The target is a BrnT family toxin from an unclassified Martelella, and its sequence here may be a single domain of the protein. The binding site spans several strands, a neighbouring helix and nearby loops, mixing hydrophobic side chains with charged ones.

Target sequence: MKFEWDRAKSQRNQEKHGISFEDACRIFEGPVLTKRDDRFDYGEARFTSIGSIENLLIIVVVHTDRNGRTRLISARRANRRERALFNDAIKRKT

The binder is a nanobody of 114 residues, with starting sequence: QVQLVETGGGLVQPGGSLRLSCTASGFTISYYSMTWYRQAPGKQRELVAVISRDGDFTNYTDSVRGRFTISRDNTKNMVYLQMNSLKPEDTAVYYCNVFMDDSWGQGTQVTVSS

Predicted structure:
């Protein structure tokens, strides 16, 4: 999977949310659950994906997919509800 | 109109099998992770299984692991739940949904009884 993003947006995302797009794209190395966003005609499909970095930080990434590349738009930490849904779906309970 | 319709439920004896189908219309499931949930009378709806949009990741709640198999056919716009070795505890209405969505269809009733 190949990634792209606006460097200034990655810097602003790091300042606002503590997450660079360099780090955010790592969620795609493991289990990722995805929902398409159809609220607007953005000229291209927009997606929300939830995944984790190193099985520790659960984040939500907004992205588009075009021409074989995944363009990152924003990234933030998952809220309590999102973490619960992700953990329920991904983690095995003992 | 966006719609998910669950079919394949029924009455079955303990140890039996059923295959549930989920047919999507009005949108394509190829862009979505998909789930099966179930709700028994008087209980909260619970996650049963999940499958990633490409089908390369699946997971299950512990009580069904090894007995149930989620699968998808994106070309037919369908999701399936193969249920083997059914137990009375599996009796519930089963729902198919898009991951993280909070609107629900009618579901399909599965009853496991002697």
């Amino acid at each position: 999977m190949k990634f792209e993003w606006d460097r200034a947006k990655s810097q602003r995302n790091q300042e606002k949310h503590g997450i660079s797009f360099e780090d955010a794209c790592r969620i795609f190395e493991g289990p990722v659950l995805t929902k398409r966003d159809d609220r607007f005609d953005y000229g291209e499909a927009r997606f929300t994906s939830i995944g984790s970095i190193e099985n520790l930080l659960i984040i939500v990434v907004v992205h588009t997919d075009r021409n074989g590349r995944t363009r990152l738009i924003s990234a933030r930490r998952a809220n309590r509800r999102e973490r619960a849904l992700f953990n329920d779906a991904i983690k095995r309970k003992t | 109109q966006v719609q998910l319709v669950e079919t394949g439920g029924g009455l079955v004896q303990p140890g039996g099998s059923l295959r549930l189908s989920c047919t999507a219309s009005g949108f394509t499931i190829s862009y979505y992770s998909m789930t099966w949930y179930r709700q028994a009378p008087g209980k909260q709806r619970e996650l049963v299984a999940v499958i990633s949009r490409d089908g390369d990741f699946t997971n299950y709640t512990d009580s069904v692991r090894g007995r149930f198999t989620i699968s998808r056919d994106n070309t037919k716009n369908m999701v399936y739940l193969q249920m083997n070795s059914l137990k009375p505890e599996d009796t519930a209405v089963y729902y198919c949904n898009v991951f993280m969505d909070d609107s629900w269809g009618q579901g399909t009733q599965v009853t496991v009884s002697s």

Every structure and binding outcome below is a prediction, with no affinity measurement behind it. Numbering runs sequentially along each chain and follows no antibody scheme. All edits are to the binder, and each round is made on the running best and compared with it.

Round 1 changes methionine 100 to glycine in CDR3, and predicted binding is essentially unchanged. The methionine packs against the target's Glu82, while the glycine hydrogen bonds through its backbone to the target's Arg81. One contact may simply offset the other. The starting design remains the running best.

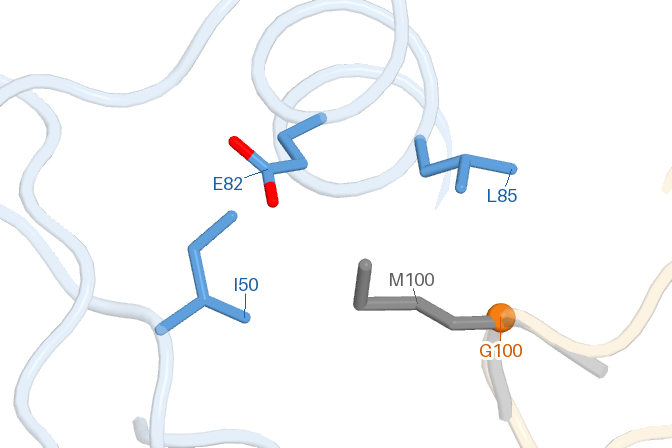
Methionine 100 to glycine near the target's Ile50, Glu82 and Leu85, with the old side chain gray, the new one orange and target residues blue. Here and below, any dashes link polar atoms that lie close in one sampled model; the text follows the consensus of the predictions, so the two can differ.

Round 2 pairs asparagine 59 to aspartate in CDR2 with phenylalanine 99 to isoleucine in CDR3, and comes out far behind in the prediction. No reliable binding pose emerges. Asn59 had hydrogen bonded to the target's backbone at Ala89 and Ile90, and Phe99 had covered the target's Leu33, Ile50 and Leu85. Aspartate lacks the amide's hydrogen bond donor and isoleucine is smaller than the ring, so either could be responsible.

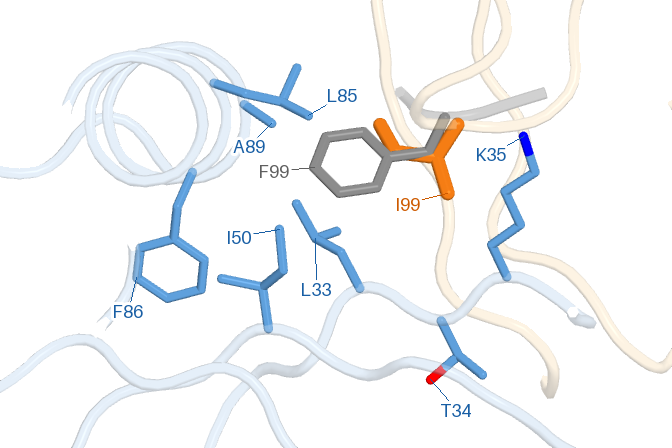
Phenylalanine 99 to isoleucine among the target's Leu33, Ile50, Leu85 and Phe86.

In round 3, serine 33 to glycine in CDR1 sharply reduces predicted binding. The serine rests on the target's Leu33 and holds the backbone of the target's Thr34 through both its own backbone and its side chain. With glycine, the model cannot place the binder with confidence. Losing the hydroxyl and loosening the chain probably undermine this pairing.

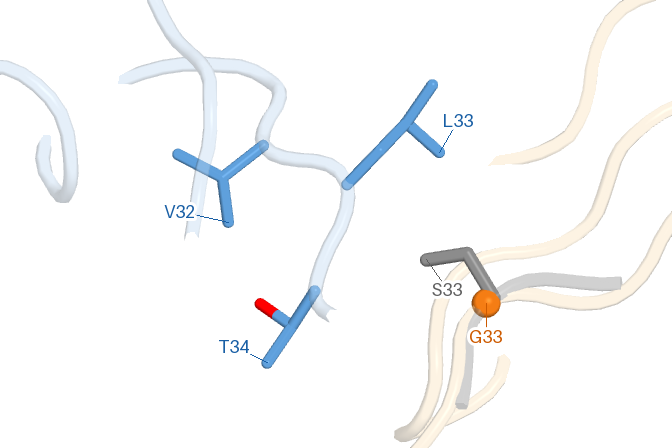
Serine 33 to glycine beside the target's Val32, Leu33 and Thr34.

Round 4 combines arginine 53 to tyrosine in CDR2 with phenylalanine 99 to leucine. Predicted binding falls steeply, leaving no dependable pose. Arg53 had lain against the target's Thr34 and formed a salt bridge with the target's Asp65, which a neutral tyrosine cannot do. Leucine also offers less hydrophobic surface than Phe99, and the two effects cannot be separated.

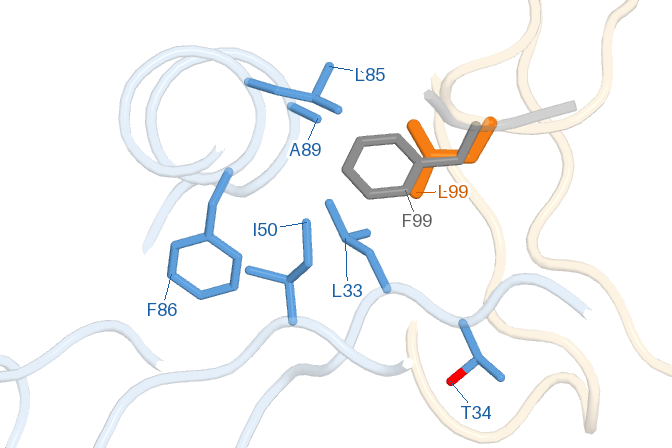
Phenylalanine 99 to leucine near the target's Leu33, Ile50 and Leu85.

Round 5 takes tyrosine 31 to phenylalanine in CDR1 and phenylalanine 57 to glycine in CDR2, and lands far behind in the prediction. Tyr31 had leaned on the target's Arg36 and Phe47, and Phe57 on the target's Pro31 and Ile90. One edit removes a hydroxyl and the other an entire ring, and together they leave the pose uncertain.

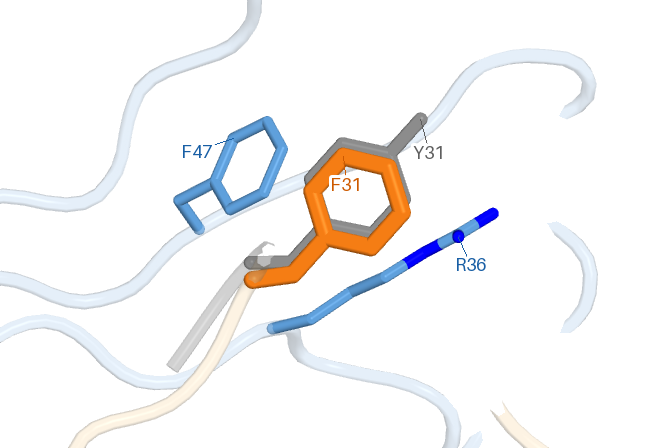
Tyrosine 31 to phenylalanine beside the target's Arg36 and Phe47.

With tyrosine 32 to tryptophan in CDR1 and valine 50 to aspartate in CDR2, round 6 greatly reduces predicted binding and yields no convincing complex. Tyr32 had packed on the target's Lys35 and Arg36 and hydrogen bonded to its Asp38, while Val50 had touched the target's Leu33 and Ala89. The larger ring may crowd its site, or the new charge may be costly against a hydrophobic surface.

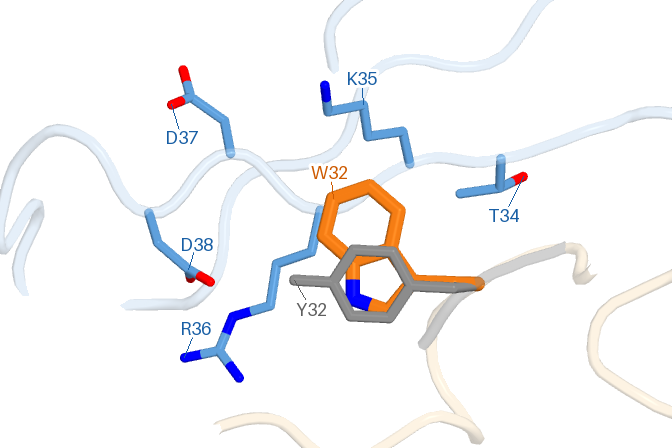
Tyrosine 32 to tryptophan, laid onto the earlier design's pose, near the target's Lys35, Arg36 and Asp38.

Round 7 changes tyrosine 32 to asparagine, and predicted binding is improved. The tyrosine's contacts give way to a hydrogen bond with the backbone of the target's Arg36, and the binder's Val98 and Met100 now pack against the target's Lys35. A short polar side chain seems to reach the strand's backbone while leaving room for CDR3. This design becomes the running best.

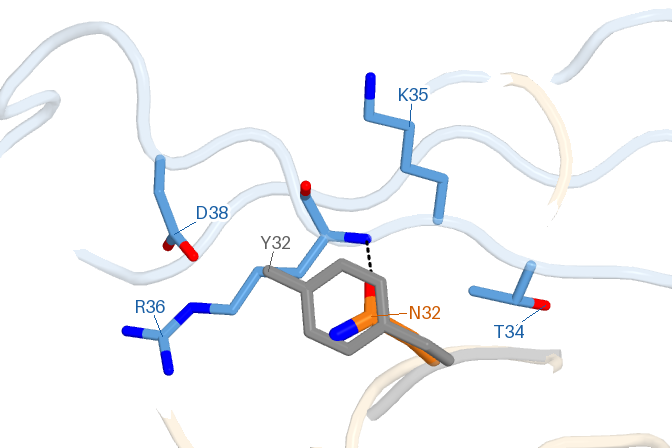
Tyrosine 32 to asparagine near the target's Thr34, Lys35, Arg36 and Asp38.

In round 8, serine 52 to threonine in CDR2 leaves predicted binding about level. Both residues only graze the target's Val32 and Leu33, so the added methyl group apparently has little to do. The binder's Val50 loses its contact with the target's Leu33 at no evident cost. Ser52 stays.

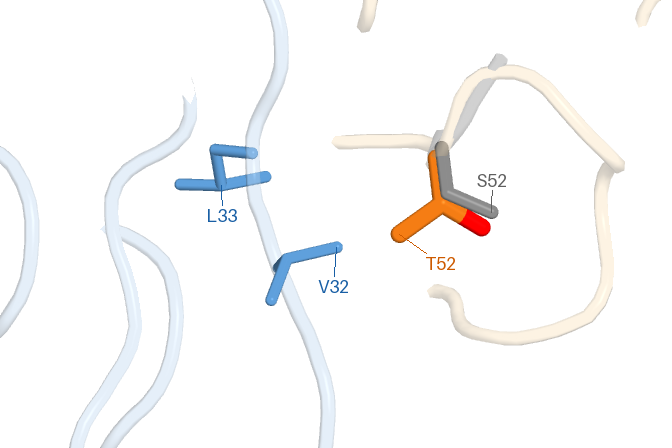
Serine 52 to threonine beside the target's Val32 and Leu33.

Round 9, asparagine 59 to threonine, comes out behind in the prediction. Threonine keeps the hydrogen bond to the target's Ala89 backbone and packs on the target's Ala89, Ile90 and Arg92, but misses the bond to Ile90. The binder's Met100 also leaves the target's Lys35. The added packing appears not to repay these losses.

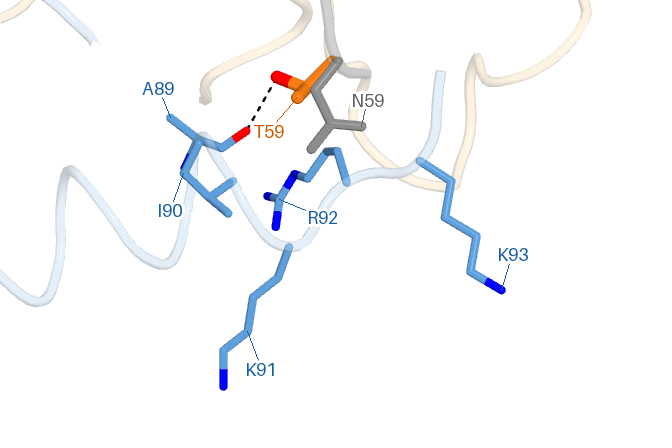
Asparagine 59 to threonine along the target's Ala89, Ile90 and Arg92.

Round 10 tries asparagine 59 to leucine. Predicted binding is much reduced, and the binder finds no secure pose. Leucine is close to asparagine in shape but its side chain cannot hydrogen bond, which suggests that the target's backbone here needs a polar partner.

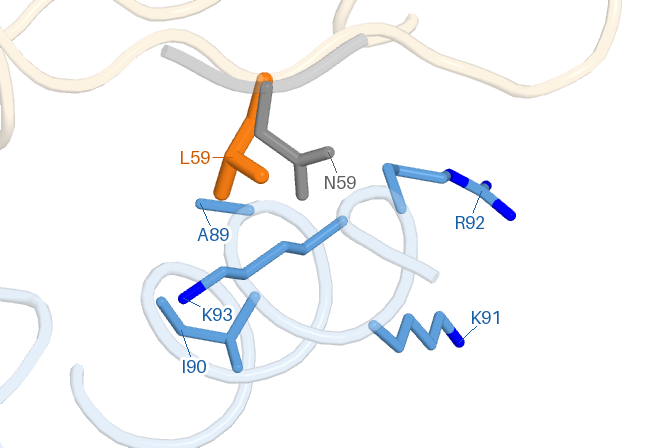
Asparagine 59 to leucine near the target's Ala89, Ile90 and Lys91.

Round 11 makes two CDR3 edits, phenylalanine 99 to lysine and aspartate 102 to threonine, and the prediction puts it far behind, without a trustworthy pose. Asp102 had only brushed the target's Arg81, whereas lysine brings a charge to the hydrophobic patch that Phe99 covered. That makes the lysine the likelier cause, though it is not tested alone.

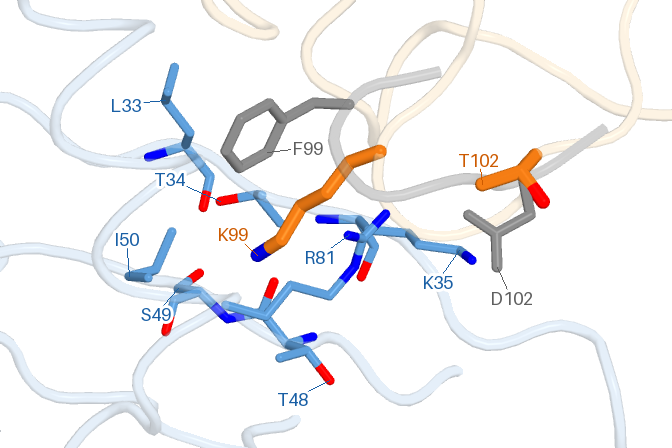
Phenylalanine 99 to lysine and aspartate 102 to threonine, laid onto the earlier design's pose, near the target's Leu33, Lys35, Ile50 and Arg81.

Round 12 makes tyrosine 31 to phenylalanine by itself, with no real change in predicted binding. The ring still sits against the target's Arg36 and Phe47, so the hydroxyl looks dispensable. This points to the loss of Phe57 as the problem in round 5, although position 32 has changed since then. The edit is not kept.

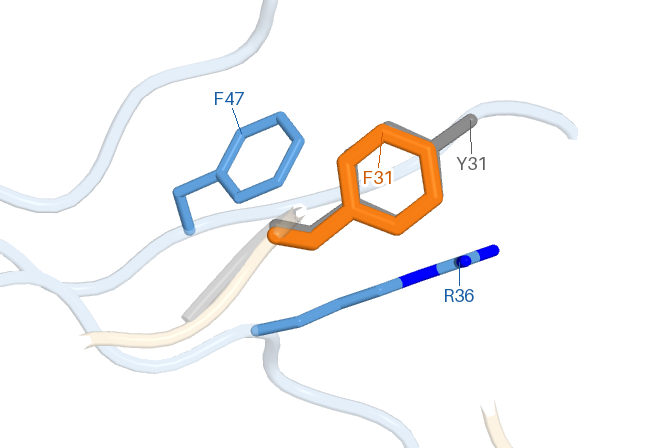
Tyrosine 31 to phenylalanine next to the target's Arg36 and Phe47.

In round 13, asparagine 32 to aspartate comes out even in the prediction. Aspartate retains the bond to the target's Arg36 backbone and adds a salt bridge to the target's Arg39, which the binder's Phe27 now touches too. However, the binder's Met100 slips off the target's Lys35. The gains and the loss may cancel, and Asn32 stays.

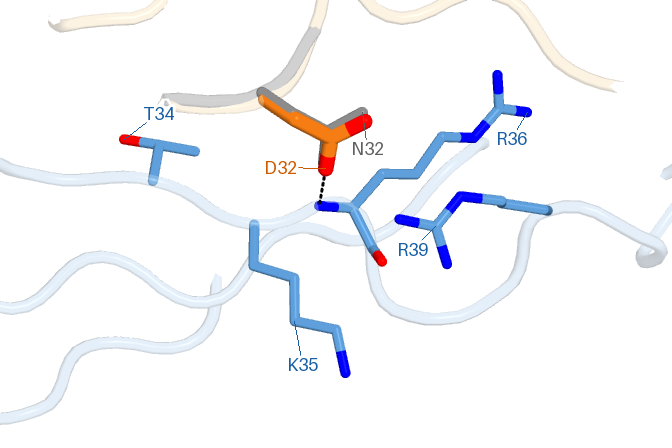
Asparagine 32 to aspartate near the target's Lys35, Arg36 and Arg39.

Round 14 joins asparagine 59 to isoleucine with methionine 100 to asparagine, and predicted binding drops heavily. No firm pose remains. Like leucine, isoleucine cannot supply Asn59's side-chain hydrogen bonds. That could be enough, but giving up Met100's packing on the target's Lys35 may contribute.

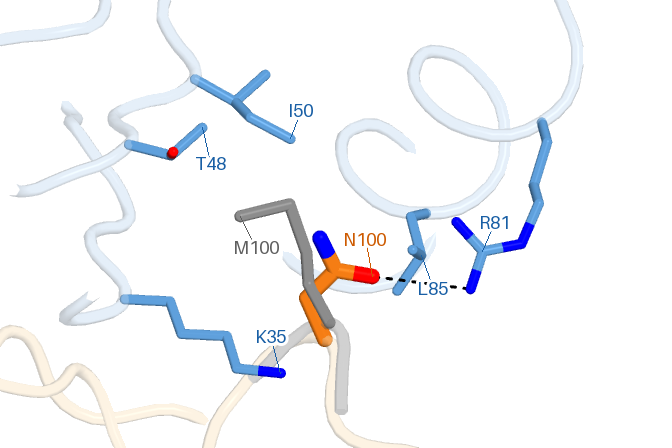
Methionine 100 to asparagine near the target's Lys35, Ile50, Arg81 and Leu85.

Round 15, tyrosine 31 to aspartate, comes out ahead in the prediction. Aspartate still packs on the target's Arg36 and Phe47, and it adds a salt bridge to that arginine. Since the two aromatic residues fared alike here, the complementary charge is the likely benefit. Asp31 joins Asn32 in the running best.

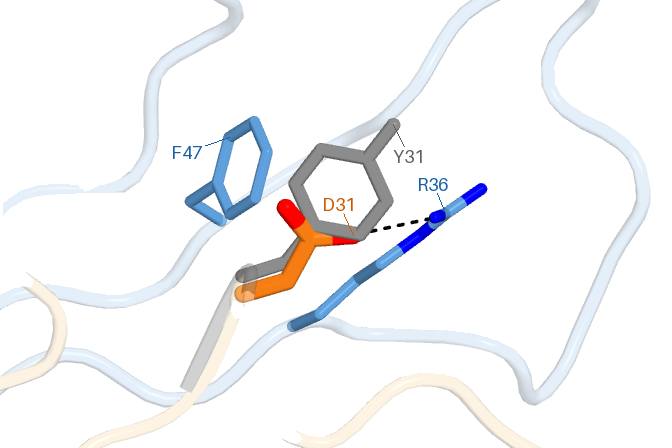
Tyrosine 31 to aspartate beside the target's Arg36 and Phe47.

Round 16 changes phenylalanine 27 to lysine in CDR1 and valine 50 to methionine, and predicted binding is greatly reduced. Position 27 still barely reaches the target's Asp38, and position 50 still meets the target's Leu33 and Ala89. Only the packing of the binder's Val98 on the target's Lys35 disappears, so the contacts do little to explain a drop this large.

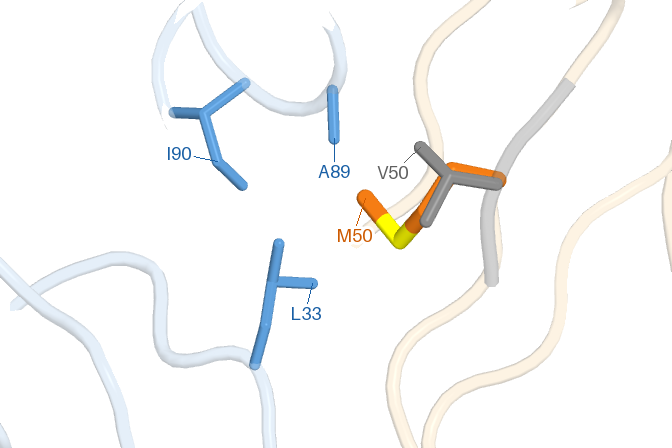
Valine 50 to methionine near the target's Leu33, Ala89 and Ile90.

In round 17, asparagine 59 to aspartate on its own reduces predicted binding. The hydrogen bonds to the target's Ala89 and Ile90 are replaced by one to the backbone of its Lys91. Asparagine can donate to backbone carbonyls and a charged aspartate cannot, which probably accounts for the shift. The milder loss than in round 2 hints that replacing Phe99 mattered there, though the parent designs differ.

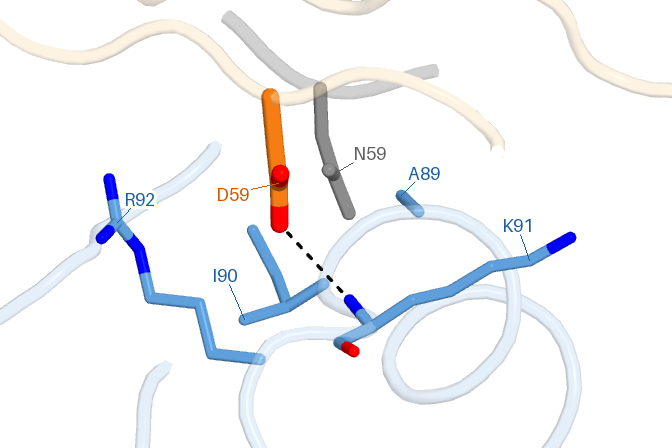
Asparagine 59 to aspartate along the target's Ala89, Ile90, Lys91 and Arg92.

Round 18 pairs threonine 58 to isoleucine in CDR2 with methionine 100 to glycine, and the prediction puts it ahead. Position 58 has no steady contact with the target before or after. Met100, by now only skimming the target, gives way to a glycine whose backbone bonds to the target's Arg81, and the binder's Phe57 gains contact with the target's Leu33. Isoleucine might adjust its neighbour Phe57, and glycine might let CDR3 settle. Glycine alone was neutral on the starting design, so neither edit can take the credit. Both enter the running best.

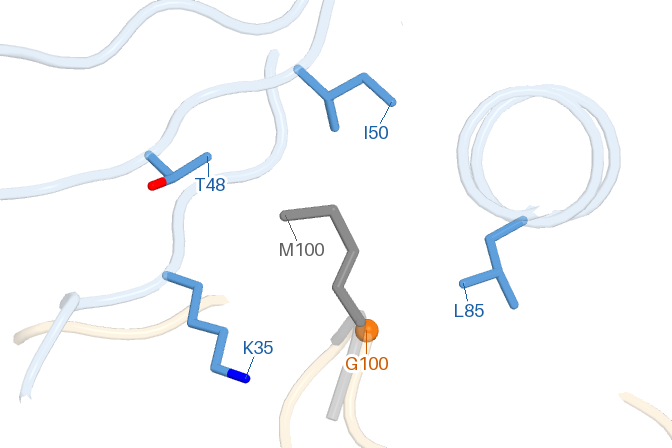
Methionine 100 to glycine near the target's Lys35, Thr48, Ile50 and Leu85.

Round 19 changes glycine 100 to leucine, and predicted binding holds steady. Leucine preserves the backbone bond to the target's Arg81 and packs on the target's Lys35 and Ile50, while the binder's Phe57 loses the target's Leu33. The position seems to tolerate quite different sizes. Gly100 stays.

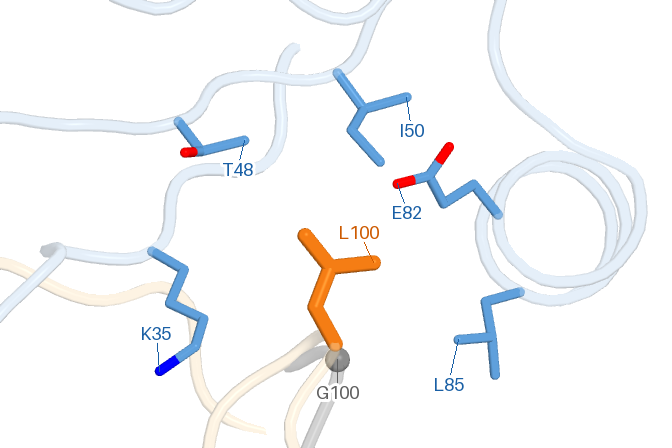
Glycine 100 to leucine near the target's Lys35, Ile50, Glu82 and Leu85.

The best design overall is that of round 18, carrying Asp31, Asn32, Ile58 and Gly100. It comes out far ahead of the starting design in the prediction, and its interface is modelled with confidence.

Final sequence: QVQLVETGGGLVQPGGSLRLSCTASGFTISDNSMTWYRQAPGKQRELVAVISRDGDFINYTDSVRGRFTISRDNTKNMVYLQMNSLKPEDTAVYYCNVFGDDSWGQGTQVTVSS

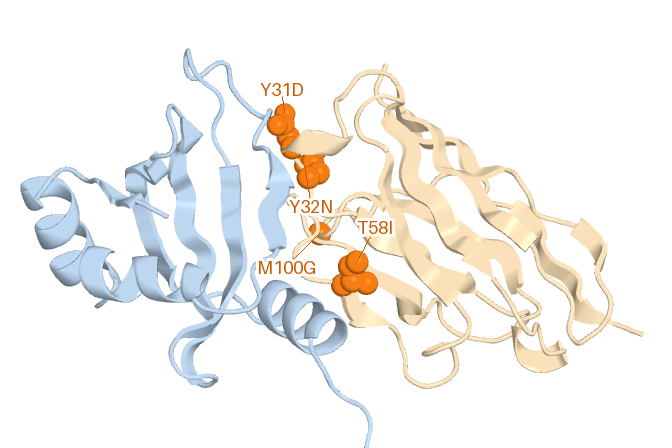
The whole final complex, with the target pale blue, the binder pale orange and side chains that differ from the start as orange spheres.

The predictions favor a binder whose CDR1 follows the target's strand from Leu33 to Arg36 with short polar residues. That means an aspartate at 31 to pair with the target's Arg36, asparagine or aspartate at 32 to bond to that residue's backbone, and serine at 33 to hold the target's Thr34. They also favor asparagine at 59, which in the final model bonds to the target's Ala89 backbone and fares better than every replacement tried.

Hydrophobic contact comes from the binder's Phe99 on the target's Leu33, Ile50 and Leu85, Phe57 on its Pro31, Leu33 and Ile90, and Val50 on its Leu33 and Ala89. The binder's Arg53 and Asp101 form salt bridges with the target's Asp65 and Lys35, respectively. Positions 50, 53, 57 and 99 were edited only alongside others, so the case for keeping them is suggestive. Positions 52 and 100 allow some freedom. The predictions argue most directly against glycine at 33 and a nonpolar side chain at 59, and more tentatively against shrinking the two phenylalanines or putting a charge on the hydrophobic patch.